# Side-chain swaps in a minibinder against a Pseudomonadota esterase

An arginine stands out from a β-strand of the target, an esterase from Pseudomonadota. In the starting design, a 91-residue minibinder formed salt bridges to this arginine, paired its third strand with the target strand and laid its third helix on a neighbouring patch. All structures and effects described here were computed from models of the binding interface, and none was measured.

Target sequence: MILYLHGFRSGPQSQKVQALATRMAQRGLAAGFWCEQLSPVPLEAIALVEACIARCPTPPTLVGSSLGGFYATHLAEKHGLRAVVINPFVPYADFDQALFIGEHEMIYSPQRFHFTDAHAAQIAVLDTPRLSRPENFWLLAEAGDEVLDYHHALTRYAACRQTVLPGGDHSFTRWEDYLDAVIAFAGLAE

Starting binder: MKRKKLKLKNVEEPIDYNGGSLEDVKAFVKDEELAKKILKKIEEVLEELKDKEIEEIVISKDAKVEELLELEGVKEIENVEVGDEVIYFVR

Folding the sequences together gives this model.
């Protein structure tokens, strides 16, 4: 199975989620794909994915974008899982004020939420500064990411497989070129 | 893979990579056991990327992805760590 962890304010409606789900369905793998709306509260998002991991009959592969990449890294390290991380969020000095604190509106619904200092503290607790099994991780990054400085990802995943593309942006514009490779990384090829 | 010209370089003097030569890797890596591991990893990655046009292989712990991205015509950098070296596959 692939469990897809979407980014901050995003959801299952995102283009990257839909592209991977569609490609897996085209290959007869639709039952092996999971993506649900994650709570904006970090520990609630983690709890939902933990429950899904516990229900998987075989170890799943995690695919996470941005904040979802941060979550995927935490869960993959904790449970010994494989993870693909796409333009992942990696904590840096004052990240809470720069990215998260305040009022937000969800991208695919009119729902609003207030991200507090307590929520930012939950992100800090979930941080995974060392990866004990770097072979389990694959970094996909576009150097043109205007939201996150990709150098933080280069450093965090230095011991992991990295695919780095010139230009692009935070959405990871060349995602469709990697769908089959991601499916293969998850052990779902053929 | 044998249809493409690959270059190993670690600064100034690249050499042509003609597939699976330990001597080519030993030109850049003096530790023979590390050179064997690097050769094995290079061949594994080239097999995985056989449908891509890899132009250059760079063995260097001191190279930086951002500097390689500035090379003219670069479309993608795949990189992996082996021991204390980093291997970059540039296309």
């Amino acid at each position: 199975m692939i469990l897809y962890l979407h980014g901050f304010r995003s959801g299952p409606q995102s283009q990257k989620v839909q592209a991977l789900a569609t490609r897996m369905a085209q290959r007869g793998l639709a039952a092996g794909f999971w993506c649900e709306q994650l709570s904006p509260v970090p520990l609630e998002a983690i709890a939902l994915v933990e429950a899904c991991i516990a229900r998987c009959p075989t170890p799943p592969t995690l695919v996470g974008s941005s904040l979802g990449g941060f979550y995927a890294t935490h869960l993959a390290e904790k449970h010994g899982l494989r993870a693909v991380v796409i333009n992942p969020f990696v904590p840096y000095a004052d990240f809470d004020q720069a990215l998260f604190i305040g009022e937000h509106e969800m991208i695919y619904s009119p729902q609003r939420f207030h991200f507090t200092d307590a929520h930012a503290a939950q992100i800090a607790v979930l941080d995974t500064p060392r990866l004990s099994r770097p072979e389990n991780f694959w970094l996909l990054a576009e150097a043109g990411d205007e939201v996150l400085d990709y150098h933080h990802a280069l450093t965090r995943y230095a011991a992991c497989r990295q695919t780095v593309l010139p230009g692009g942006d935070h959405s990871f514009t060349r995602w469709e070129d990697y769908l089959d490779a991601v499916i293969a990384f998850a052990g779902l090829a053929e | 893979m044998k249809r493409k010209k690959l270059k190993l370089k670690n600064v100034e003097e690249p050499i042509d990579y003609n597939g699976g030569s330990l001597e080519d890797v030993k030109a850049f890596v003096k530790d023979e056991e590390l050179a064997k591991k690097i050769l094995k990893k290079i061949e594994e990655v080239l097999e995985e990327l056989k449908d891509k046009e890899i132009e250059e292989i760079v063995i260097s712990k001191d190279a930086k992805v951002e500097e390689l991205l500035e090379l003219e015509g670069v479309k993608e950098i795949e990189n992996v760590e082996v021991g204390d070296e980093v291997i970059y596959f540039v296309r």

The arginine is R161. Every residue numbered above 100 in this account belongs to the target, and the others belong to the binder. Each design was made from, and compared with, the best one so far, called the working design.

## 1. N79→H

The binder's N79, in the third strand, paired backbones with the target's Q162, and also packed against and hydrogen-bonded to that residue. Swapping it for histidine had a negative predicted effect. The binder could not be placed reliably, so the cause is uncertain, though the ring may fit less well than a small amide.

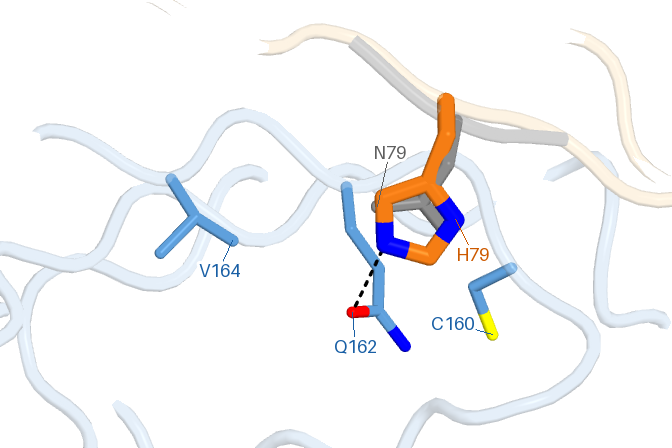
N79→H, with the old side chain in gray, the new one in orange and target residues C160, Q162 and V164 in blue. Throughout, dashed lines are the polar contacts of just the one model drawn; the text goes by what most predictions agree on, which may be fewer bonds.

## 2. E66→Y

Tyrosine replaced E66, which rested against the target's H151 from the third helix. The predicted effect was strongly negative. No dependable binding arrangement emerged, perhaps because a bulky ring is hard to accommodate here.

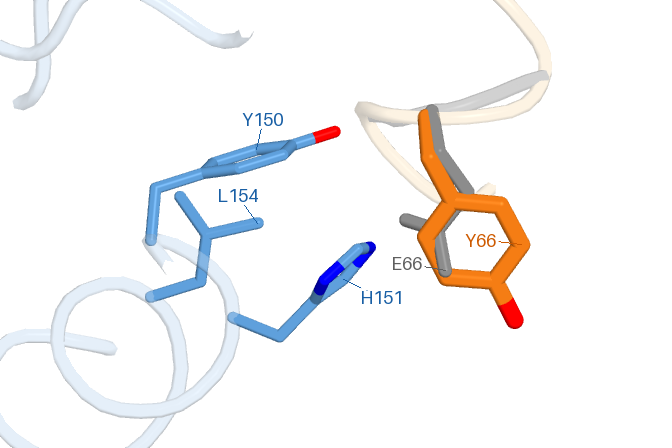
E66→Y beside target residues Y150, H151 and L154.

## 3. E66→D/E78→T/E81→I

Three glutamates were exchanged together. E66 had touched H151, E78 had formed a salt bridge with R161 and a hydrogen bond with T163, and E81 had lain against A159. The predicted effect was positive, and this became the working design.

D66 hydrogen-bonded to Y150 and H151, T78 kept the T163 bond without the salt bridge, and I81 packed against A159. Elsewhere, the binder's K52 reached D177 and Y178, D51 approached the like-charged D180, and N79 lost a hydrogen bond to Q162. The shorter aspartate may position its carboxylate better, but no single swap can be credited.

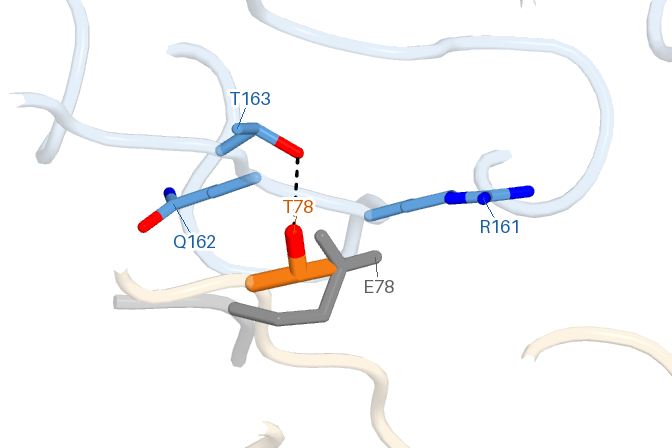
E78→T with target residues R161, Q162 and T163.

## 4. A63→N

A63, a binder loop residue without lasting target contact, became asparagine. The swap had a large positive predicted effect and was carried forward. N63 made no steady contact either, but D66 now packed against H151 and L69 against Y150, and N79 regained its bond to Q162. D51 no longer sat close to D180, while the K52 contacts disappeared. The benefit was probably indirect, with a polar residue favoring a loop shape that seats the adjacent helix better.

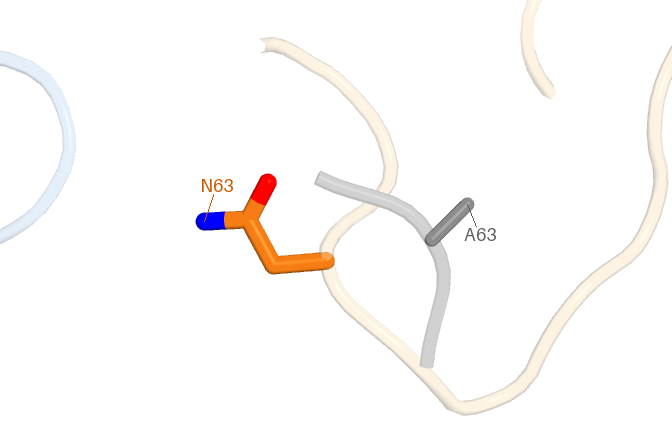
A63→N, with the old binder laid onto the new pose and no target residue near enough to draw.

## 5. I77→A

Alanine took the place of I77, a strand residue whose backbone hydrogen-bonded to that of the target's V164. In the prediction, the effect was strongly negative. The backbone bond survived, but D66 lost its packing against H151, and L69 came away from Y150 and P166. Like charges also drew together, K41 near R161 and D51 near D180. Isoleucine may support the binder's own structure, holding strand and helix in position.

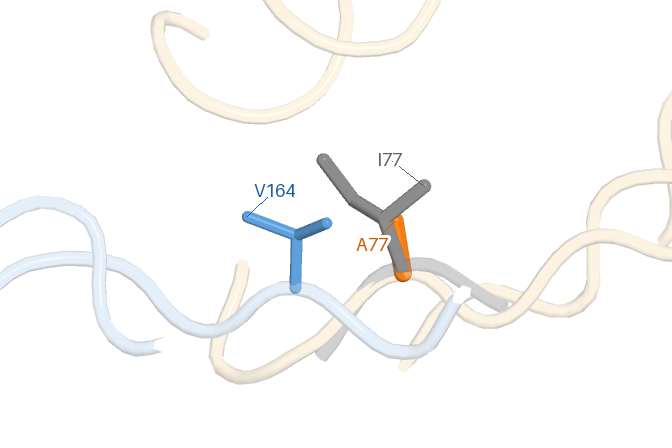
I77→A next to the target's V164.

## 6. N79→Y

N79, the partner of the target's Q162, was changed to tyrosine. A large negative effect was predicted. Y79 nevertheless retained the Q162 interactions and added a hydrogen bond to the backbone of A158, so the contacts do not explain the result. Together with the histidine swap, it suggests that rings suit this position poorly.

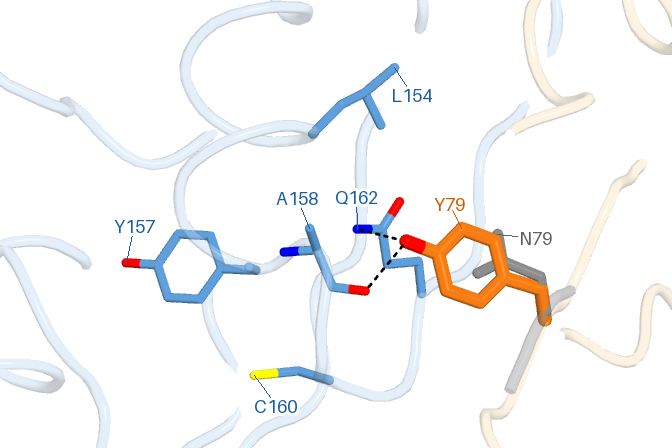
N79→Y among target residues L154, Y157, A158, C160 and Q162.

## 7. E76→V

E76, which lay against T163, L165 and Y178 and hydrogen-bonded to Y178, was swapped for valine. The predicted effect was sharply negative. V76 reached only L165, and D66 no longer packed against H151. Although valine generally favors strands, it is probably too short for this surface, and its side chain cannot accept a hydrogen bond.

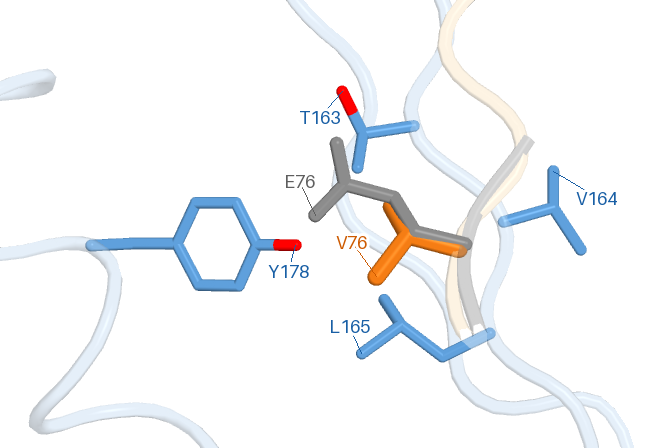
E76→V with target residues T163, V164, L165 and Y178.

## 8. K52→L/V80→S/I81→D

Before these swaps, the binder's loop residue K52 grazed D177 and Y178, while V80 rested on R161 and I81 on A159. Their joint predicted effect was strongly negative. L52 packed against Y178, L49 against W138 and T78 against T163, but S80 had no steady partner and D81 only brushed A158 and A159. Lost nonpolar contact at the end of the strand may have outweighed the gains.

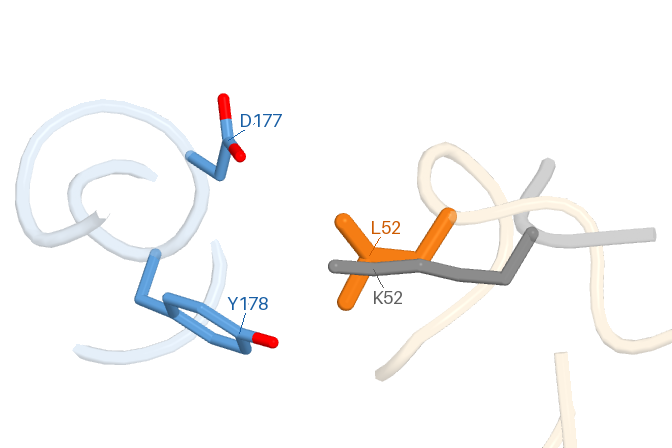
K52→L near target residues D177 and Y178.

## 9. D66→Y/T78→G/I81→L

This design replaced D66, bonded to Y150 and H151, along with T78, which touched R161 and bonded to T163, and I81, which lay on A159. The combination had a large negative predicted effect. No trustworthy pose was obtained. Tyrosine at 66 had already fared badly alone, and glycine may have loosened the strand, but their contributions cannot be separated.

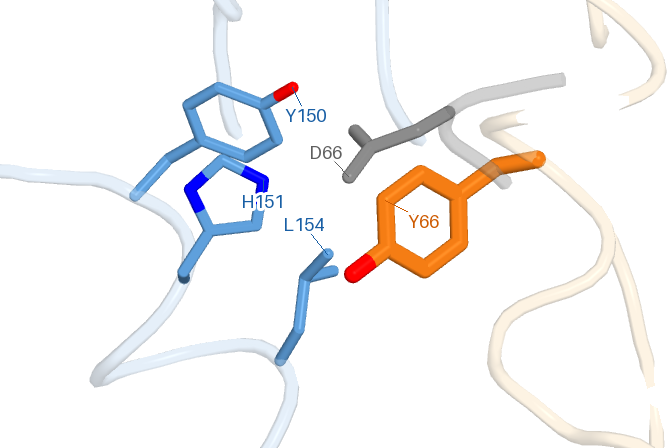
D66→Y beside target residues Y150, H151 and L154, with the variant laid onto the earlier design's pose.

## 10. I81→K

Lysine was substituted for I81, which packed against the target's A159. The effect was predicted to be positive, and K81 entered the working design. It touched the same alanine, so the contacts offer no clear explanation. Possibly the lysine's methylene chain preserves the packing while its charged tip suits the surrounding solvent.

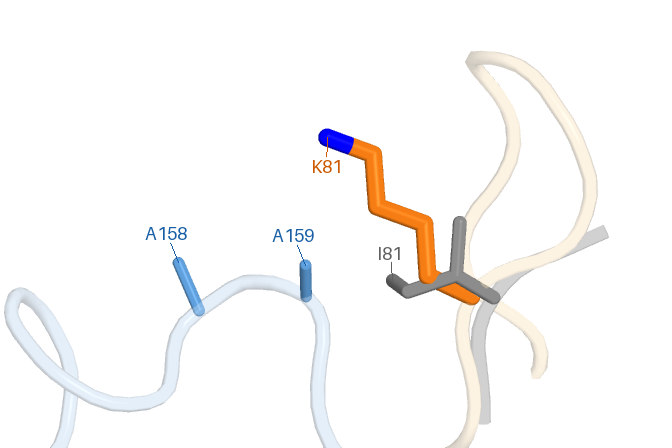
I81→K with target residues A158 and A159.

## 11. D66→E/I77→F/T78→E

Glutamate returned at 66 and 78, where aspartate had bonded to Y150 and H151 and threonine had contacted R161 and T163. Phenylalanine also replaced I77, the backbone partner of V164. The predicted effect proved strongly negative. With the binder's placement unreliable, it is only a conjecture that the larger side chains crowded the interface.

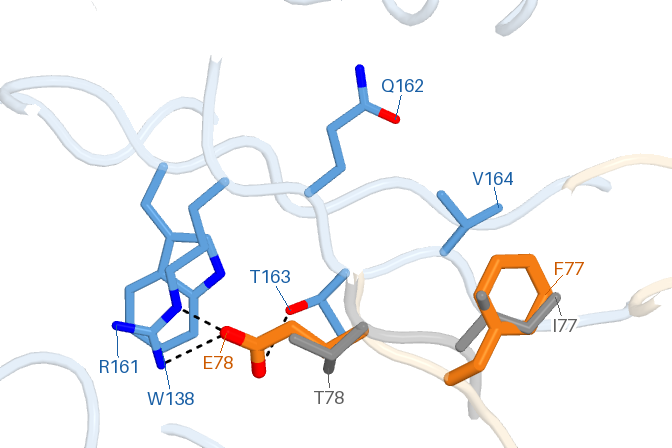
T78→E and I77→F with target residues W138, R161, Q162, T163 and V164.

## 12. D66→F

Here D66 alone, hydrogen-bonded to Y150 and H151, was changed to phenylalanine. This had a negative predicted effect. The ring lay against Y150, H151 and L154, but the hydrogen bonds were gone and T78 lost contact with R161. Like the tyrosine result, this suggests that a small polar group serves better here than aromatic bulk.

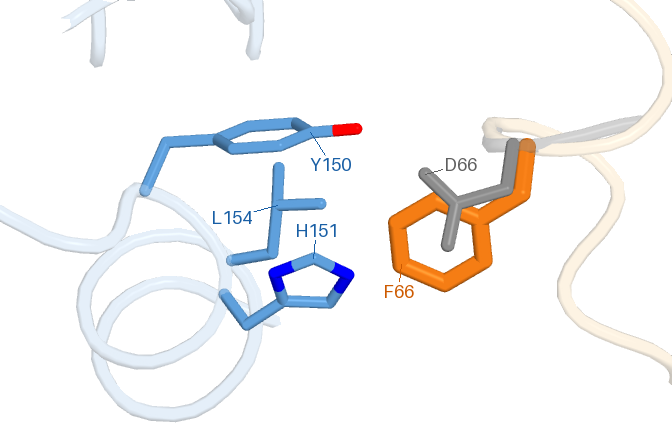
D66→F beside target residues Y150, H151 and L154.

## 13. N63→S

Serine replaced N63, which by now just skimmed the target's L154. The predicted effect was essentially neutral, and the working design kept asparagine. S63 had no persistent target contact, consistent with a loop role that either small polar residue can fill.

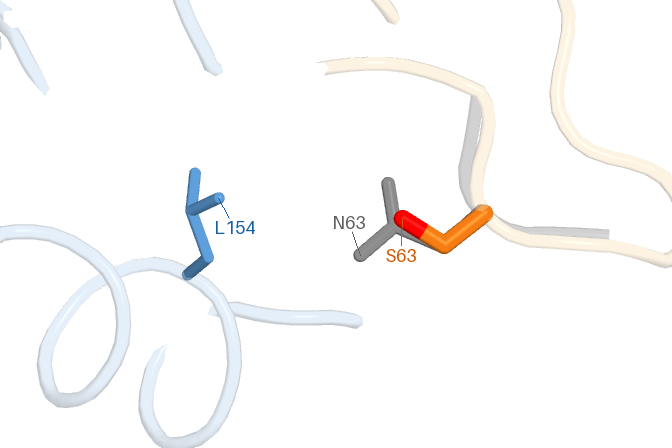
N63→S near the target's L154.

## 14. T78→V

T78, which touched R161 and hydrogen-bonded to T163, became the similarly shaped valine. Little or no effect was predicted, so threonine stayed. V78 gave up those interactions and packed against T163 instead. A compact β-branched side chain, well suited to a strand, may matter more than the hydroxyl.

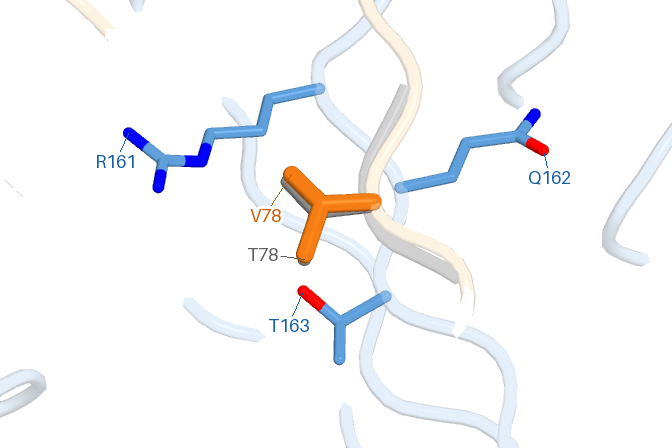
T78→V with target residues R161, Q162 and T163.

## 15. L49→E/T78→H/N79→H

Glutamate replaced L49, a second-helix residue in marginal contact with R161. Histidines replaced T78 and N79, which together engaged R161 through T163. Overall, the predicted effect was negative. E49 found no steady partner, whereas both histidines preserved the earlier contacts and H78 added a bond to the Q162 backbone. These contacts leave the decline unexplained, although histidine at 79 had also been unfavorable alone.

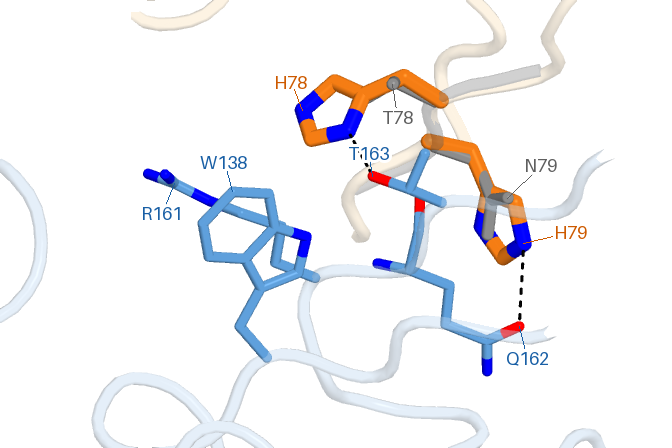
T78→H and N79→H with target residues W138, R161, Q162 and T163.

## 16. E76→R/I77→F/K81→H

These swaps all fell in the binder's third strand, where E76 had contacted T163, L165 and Y178, I77 had paired with V164, and K81 had touched A159. Together they produced a strongly negative predicted effect. R76 retained only L165, V65 left V164, and D66 lost its bonds to Y150 and H151. These losses probably outweighed the new packing of F77 against V164 and a bond from H81 to the A158 backbone.

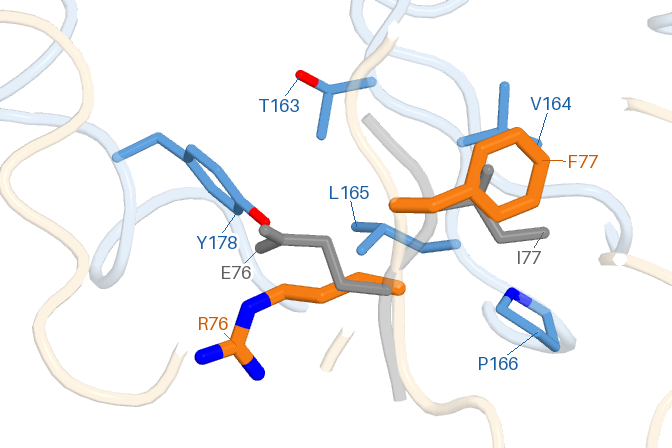
E76→R and I77→F with target residues T163, V164, L165, P166 and Y178.

## The resulting design and the target's preferences

Design 10 was the best overall. It carried A63→N/E66→D/E78→T/E81→K, with a large positive predicted effect relative to the start and a confidently modelled interface.

Final binder: MKRKKLKLKNVEEPIDYNGGSLEDVKAFVKDEELAKKILKKIEEVLEELKDKEIEEIVISKDNKVDELLELEGVKEITNVKVGDEVIYFVR

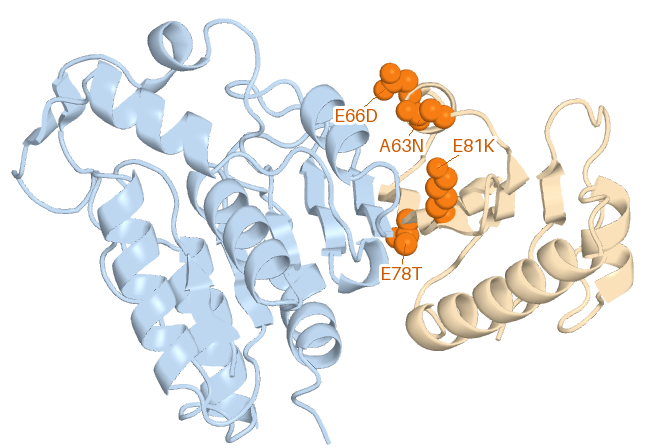
The whole final complex, with the target in pale blue, the binder in pale orange and the side chains that differ from the start as orange spheres.

The predictions favor a binder whose strand pairs with the target's Q162 and V164 through the backbones of positions 79 and 77. Along that strand, they favor glutamate at 76 to reach Y178, isoleucine at 77, threonine or valine at 78, asparagine at 79, and lysine over isoleucine at 81. In the best model, the target's R161 was met by nonpolar V80 and a salt bridge from E48.

On the helix, the favored arrangement has hydrophobic V65 and L69 covering Y150, L154, V164 and P166, and aspartate at 66 bonding to Y150 and H151. Asparagine or serine suits the preceding loop at 63. The predictions argue against aromatic rings at 66 or 79, valine at 76 and alanine at 77. Less certainly, because they appeared only in combinations, glycine at 78, phenylalanine at 77 and short polar residues at 80 and 81 also look unfavorable.